Scientist: The target is a coenzyme Q-binding protein COQ10 START domain-containing protein from a Marinimicrobia bacterium. Its site poses a mixed problem: oily residues such as Phe33, Phe57, Ile128 and Ile134 lie among charged ones such as Arg32, Lys130 and Glu135. A binder must cover the oil without stranding charge. Here are both chains.
Target sequence: MLTIAEKITIKADVNKIWAFLTDFSLSLNFNRFHTKLELPAQYSIGKMKKFKIAHNFGFGNYDMVAEITDCIPPNKICLWEYCIDDKKKGFPHKVEFRIEPKGGNCILNYRVSGTYGGKVQDMSFKPILKGVIIEELLKIKNAIESSEKVPKPLTSETVKPI
Starting binder: NSREEQKKLFELGFRYLKHVLRRAKTPRKRRGIELAIKLLTALYDFMFGGGSSSDDFDYDDLDDFDDEDDIVSFDFDDDSFFDFDV

Predicted structure:
Amino acid sequence: MLTIAEKITIKADVNKIWAFLTDFSLSLNFNRFHTKLELPAQYSIGKMKKFKIAHNFGFGNYDMVAEITDCIPPNKICLWEYCIDDKKKGFPHKVEFRIEPKGGNCILNYRVSGTYGGKVQDMSFKPILKGVIIEELLKIKNAIESSEKVPKPLTSETVKPI
Amino acid sequence: NSREEQKKLFELGFRYLKHVLRRAKTPRKRRGIELAIKLLTALYDFMFGGGSSSDDFDYDDLDDFDDEDDIVSFDFDDDSFFDFDV
Repeated sequence: MLTIAEKITIKADVNKIWAFLTDFSLSLNFNRFHTKLELPAQYSIGKMKKFKIAHNFGFGNYDMVAEITDCIPPNKICLWEYCIDDKKKGFPHKVEFRIEPKGGNCILNYRVSGTYGGKVQDMSFKPILKGVIIEELLKIKNAIESSEKVPKPLTSETVKPI
Repeated sequence: NSREEQKKLFELGFRYLKHVLRRAKTPRKRRGIELAIKLLTALYDFMFGGGSSSDDFDYDDLDDFDDEDDIVSFDFDDDSFFDFDV
């Protein structure tokens, strides 16, 4: 089992960050592992329980479900992500986003826990996972902080298989 | 392109490891990170047809890399810290 955490300061209020993170068509396109996202055209974050999100962790594509396991607006959302056909297959993992207001800014905390199947595998892939989520956080920060210029929304390029 | 995407994932992993190596404060921590670099290199060579490099690994040093204190809190107000394709 590995657990990683990263955090980043975002120069925005908590509600702006929350609106961005819970618009999954925007926020979930910054992670290089994500290959296909299937969302309803419209959804309420408090009512939606699950959605489909395919991953490629570097060793093949996995059709996965993300289950919303906790949602405390505007501060916290937790996901449990697992393969549709077998909850133990691939890289079953939990994700936590937590937003902490700090003066006029916020700290966005991002935590992932899961396993690649053993200590050596977890240690071998941990740097890749770290690099991907650091890149993801930098892109999220940039998009939110520059949103007076509307970032190109990914909604018009909704889910498309590769 | 899938191969190019996979190589980019490894590049991000190596950038992370080089970053934490520069900031390692003890020889024990440096050895743990150097082992992680060797493991990632061996995996890269295996996946992309390199296969010719074969290193013996001392896995005892991995405990220093797998410390939960390896959680890195970045100050991203200093973007020069990482040279990502952003």

Colleague: Keep one caution in mind: the structures are computed, and the changes in binding are a model's forecasts, not anything seen in an experiment.

Scientist: Take Y16L, L39I and I71K together. In the binder, Tyr16 on helix 1 packs against target Pro127, Lys130 and Ile134; Leu39 on helix 2 just brushes Ser124; Ile71, in a loop, covers Ala5. After these replacements, does binding go down?

Colleague: Yes, the prediction is a large drop, so the start stays the best design so far. The model finds no dependable placement for this variant, so no new contacts can be read. Losing Tyr16's aromatic ring and putting a charge at 71 may both hurt, but the three effects can't be separated.

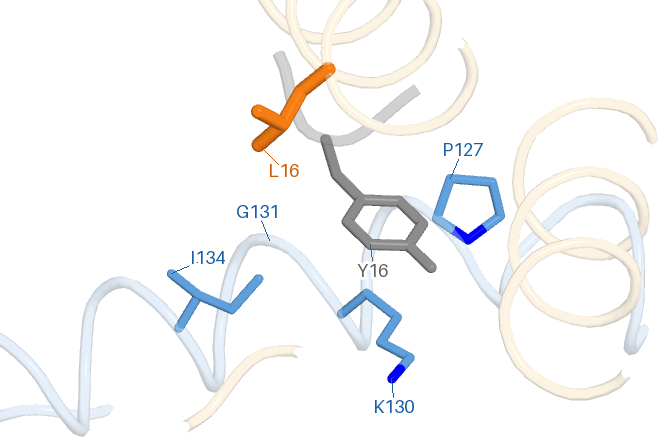
Y16L, with the old side chain in gray, the new one in orange and target residues Pro127, Lys130, Gly131 and Ile134 in blue. Dashes in these pictures mark polar contacts in a single prediction; the text follows the consensus of the predictions, so the two can differ.

Scientist: Next, L12M, L40P and F65A. Leu12 on helix 1 packs on target Gly131, Val132 and Glu135, Leu40 on helix 2 on Ile128, and loop residue Phe65 on Lys126 and Pro127. Does this give better affinity than the best design so far?

Colleague: No, much poorer affinity is predicted, and the start is kept. Again the model can't place the binder reliably. Proline tends to disrupt a helix, and alanine is far smaller than phenylalanine; either could contribute, and the variant doesn't say which.

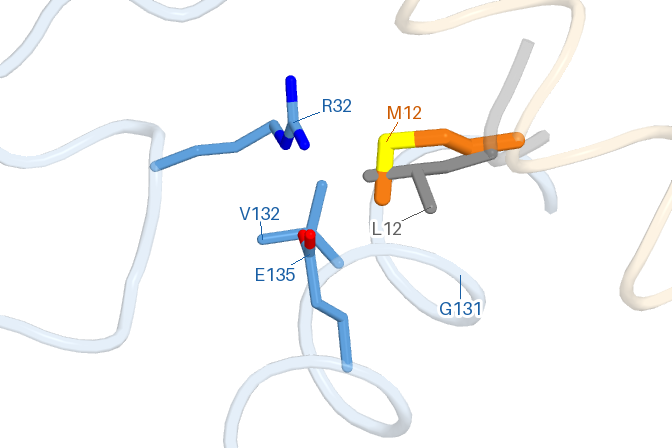
L12M beside target residues Arg32, Gly131, Val132 and Glu135.

Scientist: What about E5A, L12A and L43F? Glu5 on helix 1 grazes target Arg32, Leu12 has the contacts just described, and Leu43 on helix 2 packs on Phe125. Would this strengthen the binder's grip?

Colleague: No, predicted binding stays roughly where it was, and the start remains the reference. Ala12 still reaches Gly131 and Val132 but not Glu135, and Phe43 moves to Phe59 and Ser124. Binder Gln6 loses its hydrogen bond to the Gly58 backbone, while Leu9 gains Phe57 and Phe10 gains Phe59. Perhaps the gains offset the losses.

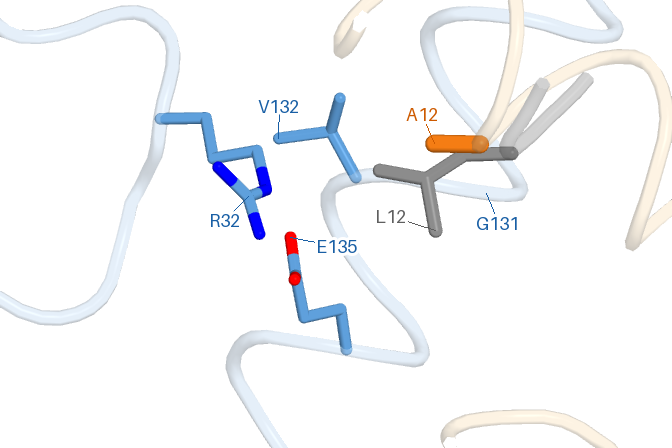
L12A beside target residues Arg32, Gly131, Val132 and Glu135.

Scientist: Now a single replacement, H19M, on helix 1. His19 has no steady contact with the target. Does the change sacrifice binding strength?

Colleague: No, predicted strength improves, so H19M is carried forward as the best design so far. Met19 only skims target Ile134, and the binder shifts a little. A nonpolar side chain suits isoleucine, but so light a contact doesn't fully explain the gain.

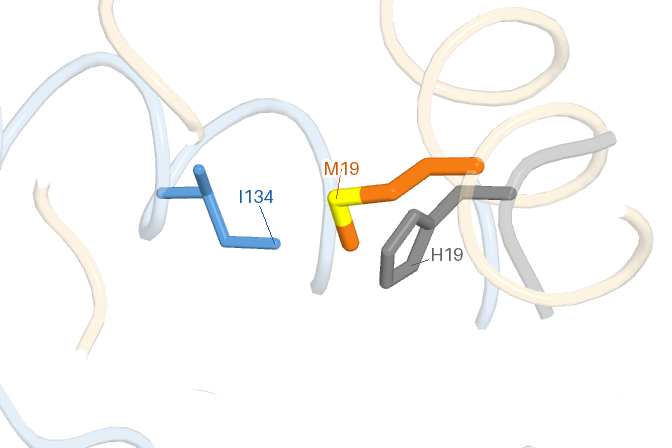
H19M beside target residue Ile134.

Scientist: On that design, consider F74E. Phe74 sits in a loop and, in this model, holds no steady target contact. Would the variant outcompete the best design so far?

Colleague: Plausibly not; the two are predicted to be evenly matched, and the H19M design stays. Glu74 finds no steady partner either, which fits a level result. With a small shift, binder Phe65 gains Gly131, and Ile71 gains Ile8 and Ile134.

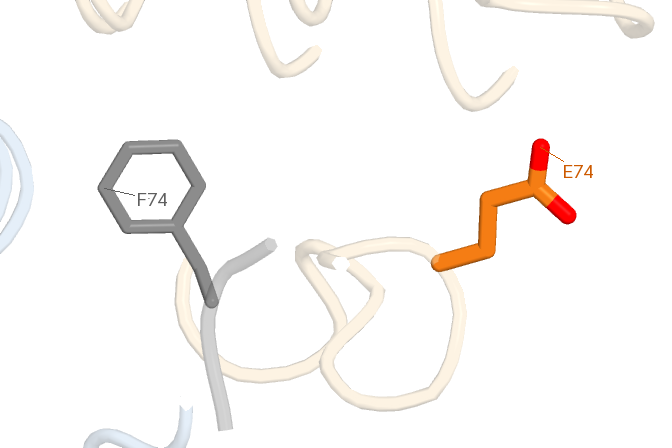
F74E, with the old binder laid onto the new pose and no target residue close enough to be drawn.

Scientist: Then E5R, L9Y and M47F. Glu5 now forms a salt bridge with target Arg32, Leu9 on helix 1 packs on Arg32 and Phe33, and Met47 on helix 2 lightly meets Gly58. Is binding going down?

Colleague: Yes, a long way down by the prediction, so nothing is carried forward. The binder settles differently: Arg5 grazes Ile134 and Leu138, Tyr9 packs on Pro127, Lys130 and Gly131, and Phe47 takes over Arg32 and Phe33 and adds Val132. Arginine can't make a salt bridge with Arg32, which may be part of the cost.

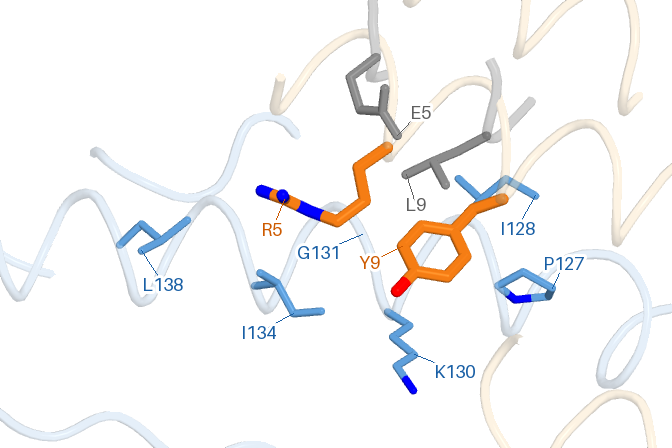
L9Y and E5R, with the old binder laid onto the new pose, beside target residues Pro127, Ile128, Lys130, Gly131, Ile134 and Leu138.

Scientist: Try L40N, F57V and D66P. Leu40 packs on target Ile128; binder residues Phe57 and Asp66, both in loops, have no steady contact. Does this offer better affinity?

Colleague: No, far poorer affinity is expected, and the H19M design stands. Asn40 touches Met123, Ser124, Pro127 and Ile128 only weakly. Leu39 gains Met123 and Ser124, and Phe65 gains Met123, without rescuing the prediction. A polar amide is a poor match for isoleucine, though the other two replacements may matter too.

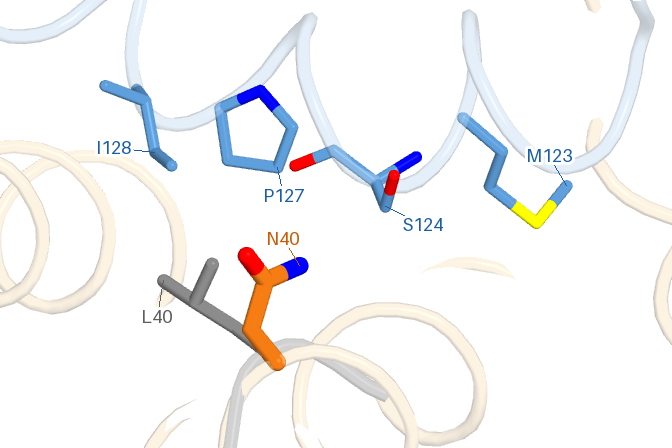
L40N beside target residues Met123, Ser124, Pro127 and Ile128.

Scientist: Next come Q6E, L39R and A42S. Gln6 on helix 1 packs on target Gly58 and hydrogen-bonds to its backbone; Leu39 and Ala42, on helix 2, have no steady contact. Would these strengthen the grip?

Colleague: Yes, stronger binding is predicted, and all three become part of the best design so far. Glu6 hydrogen-bonds to Asn56 and to the Gly60 backbone while packing on Asn56 and Gly58. Arg39 skims Met123 and Ser124, Ser42 touches nothing steadily, and Leu9 gains Phe57. Glu5 loses its salt bridge with Arg32. The new hydrogen bonds may help, but the credit belongs to the group.

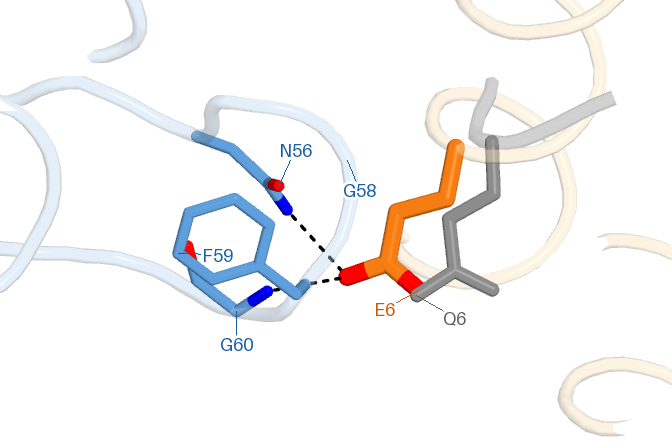
Q6E beside target residues Asn56, Gly58, Phe59 and Gly60.

Scientist: From there, L62V, V72E and F74E. Leu62 on helix 3 has no steady contact, loop residue Val72 slightly touches target Glu6 and Lys7, and Phe74 now packs on Ile134. Is binding strength sacrificed?

Colleague: Yes, heavily, according to the prediction, and the previous best is kept. None of the three new side chains holds a steady target contact, and the binder sits differently. Phe74's lost packing on Ile134 may contribute, but this variant alone can't assign the blame.

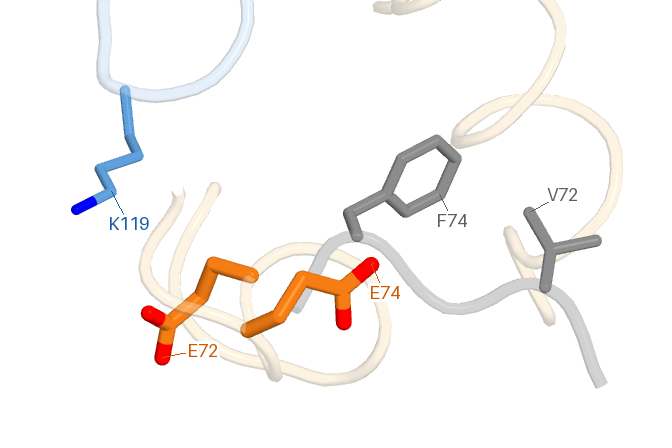
V72E and F74E, with the old binder laid onto the new pose, beside target residue Lys119.

Scientist: Consider E6A, D61R and F65L. Glu6 has the hydrogen bonds you described, Asp61 on helix 3 touches nothing steadily, and Phe65 packs on target Ile134 and Leu138. Would this variant outcompete the best?

Colleague: Plausibly it would lose, and by a wide margin in the prediction; the best is unchanged. Ala6 only grazes Arg32, Arg61 and Leu65 have no steady contact, and the placement differs. Alanine's side chain can't hydrogen-bond, a likely but unisolated part of the loss.

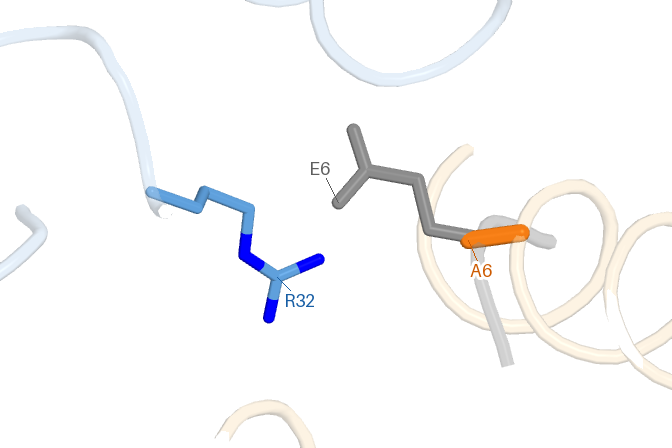
E6A, with the old binder laid onto the new pose, beside target residue Arg32.

Scientist: Here is L9Y by itself. Leu9 packs on target Arg32, Phe33 and Phe57. After the replacement, is binding going down?

Colleague: Yes, a large fall is predicted, and Leu9 stays. Tyr9 packs on Pro127 and Gly131 instead, in a different overall placement. The bulkier, partly polar tyrosine apparently can't stand in for leucine among the loop residues.

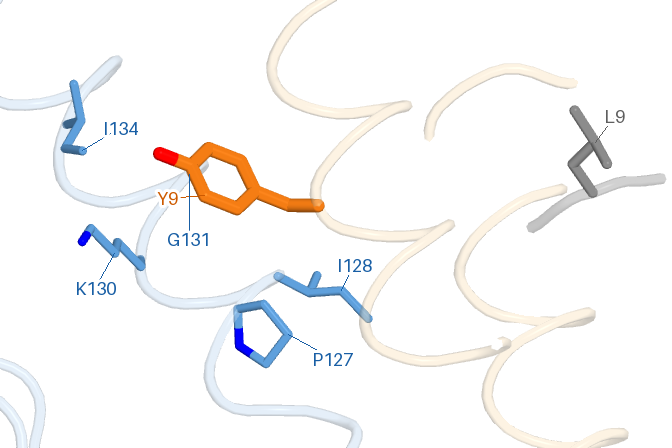
L9Y, with the old binder laid onto the new pose, beside target residues Pro127, Ile128, Lys130, Gly131 and Ile134.

Scientist: And V72E alone, where Val72 slightly touches target Glu6 and Lys7? Does it give better affinity?

Colleague: No, much poorer affinity is predicted, so Val72 stays. Glu72 has no steady target contact and the binder is placed differently. A negative charge near Glu6 may be unwelcome, but Val72's contacts are too slight to explain so large a loss.

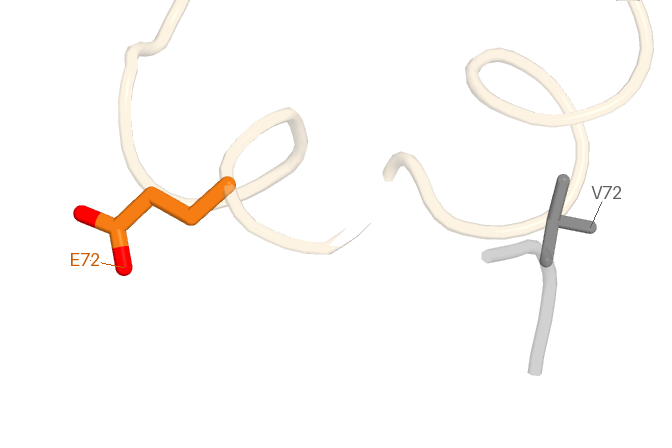
V72E, with the old binder laid onto the new pose and no target residue close enough to be drawn.

Scientist: Back to position 9, with L9E. Leucine's contacts there are still Arg32, Phe33 and Phe57. Would glutamate strengthen the grip, given the arginine?

Colleague: No, the grip is predicted to weaken greatly, and the best design stands. The model gives no trustworthy placement, so Glu9 can't be credited with any contact. Burying a charge against two phenylalanines is a plausible cost.

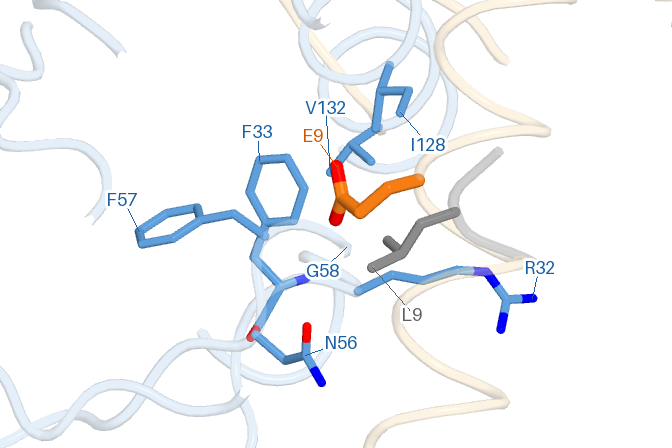
L9E, laid onto the earlier design's pose, beside target residues Arg32, Phe33, Asn56, Phe57, Gly58, Ile128 and Val132.

Scientist: Now L9H with G13A and D70H. Gly13 on helix 1 lightly meets target Pro127 and Ile128, and loop residue Asp70 forms a salt bridge with Lys141. Is strength sacrificed?

Colleague: Yes, a great deal of it in the prediction, with no change to the best. His9 packs on Pro127 and hydrogen-bonds to its backbone, Ala13 packs on Ser124 and Ile128, and His70 has no steady contact. Histidine lacks aspartate's negative charge for Lys141, one possible cause among three replacements.

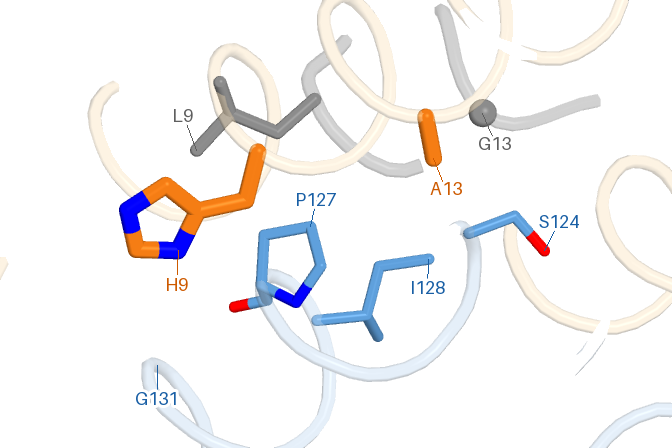
L9H and G13A, with the old binder laid onto the new pose, beside target residues Ser124, Pro127, Ile128 and Gly131.

Scientist: And L9Q, uncharged but polar, in place of the same leucine on Arg32, Phe33 and Phe57? Would it outcompete the best?

Colleague: Plausibly it would lose, again by a large predicted margin. Gln9 packs on Pro127 rather than the loop residues, and the binder sits differently. A polar amide probably suits the two phenylalanines less well than leucine does.

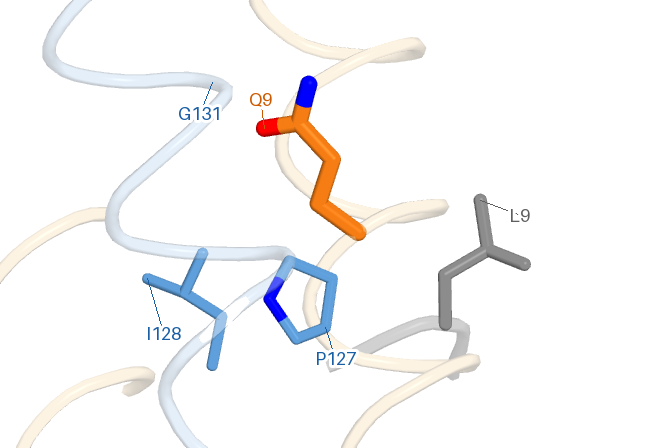
L9Q, with the old binder laid onto the new pose, beside target residues Pro127, Ile128 and Gly131.

Scientist: Which design comes out on top overall?

Colleague: The one carrying H19M, Q6E, L39R and A42S, predicted to bind far better than the start.
Final binder: NSREEEKKLFELGFRYLKMVLRRAKTPRKRRGIELAIKRLTSLYDFMFGGGSSSDDFDYDDLDDFDDEDDIVSFDFDDDSFFDFDV

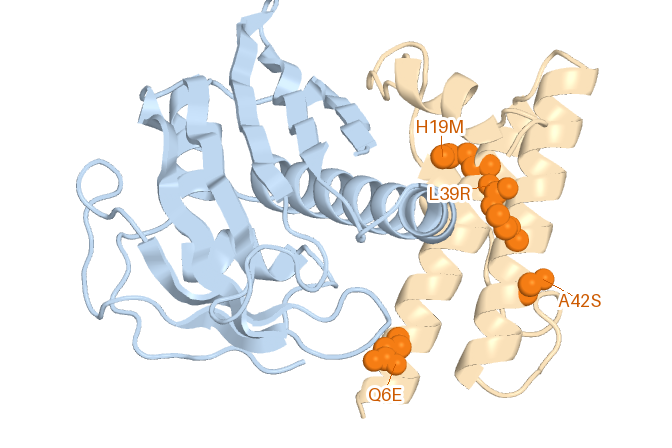
The whole final complex, with the target in pale blue, the binder in pale orange and the side chains that differ from the start as orange spheres.

Scientist: So what does this target want from a binder?

Colleague: The predictions favor a nonpolar helix 1 face, with Leu9 on Arg32, Phe33 and Phe57, and Phe10, Leu12, Tyr16 and Leu17 along the target helix. Position 9 gives the clearest lesson: keep leucine, since tyrosine, glutamate and glutamine each fail alone, and histidine fails in a group. Met19 is favored over histidine, though its contact hardly says why.

At position 6, glutamate looks useful for hydrogen bonds to Asn56 and the Gly60 backbone, but it was never tested alone. Leu40 on Ile128 and Phe65 on Ile134 and Leu138 look worth keeping as nonpolar contacts; their replacements lose only in groups. Position 12 may tolerate alanine, which appears in a variant that stays level. Asp70 offers a negative charge to Lys141, again without an isolated test.

Avoid glutamate at 72, even though valine's contact there is slight. Position 74 depends on context: glutamate is neutral when Phe74 touches nothing, and untested alone once Phe74 packs on Ile134.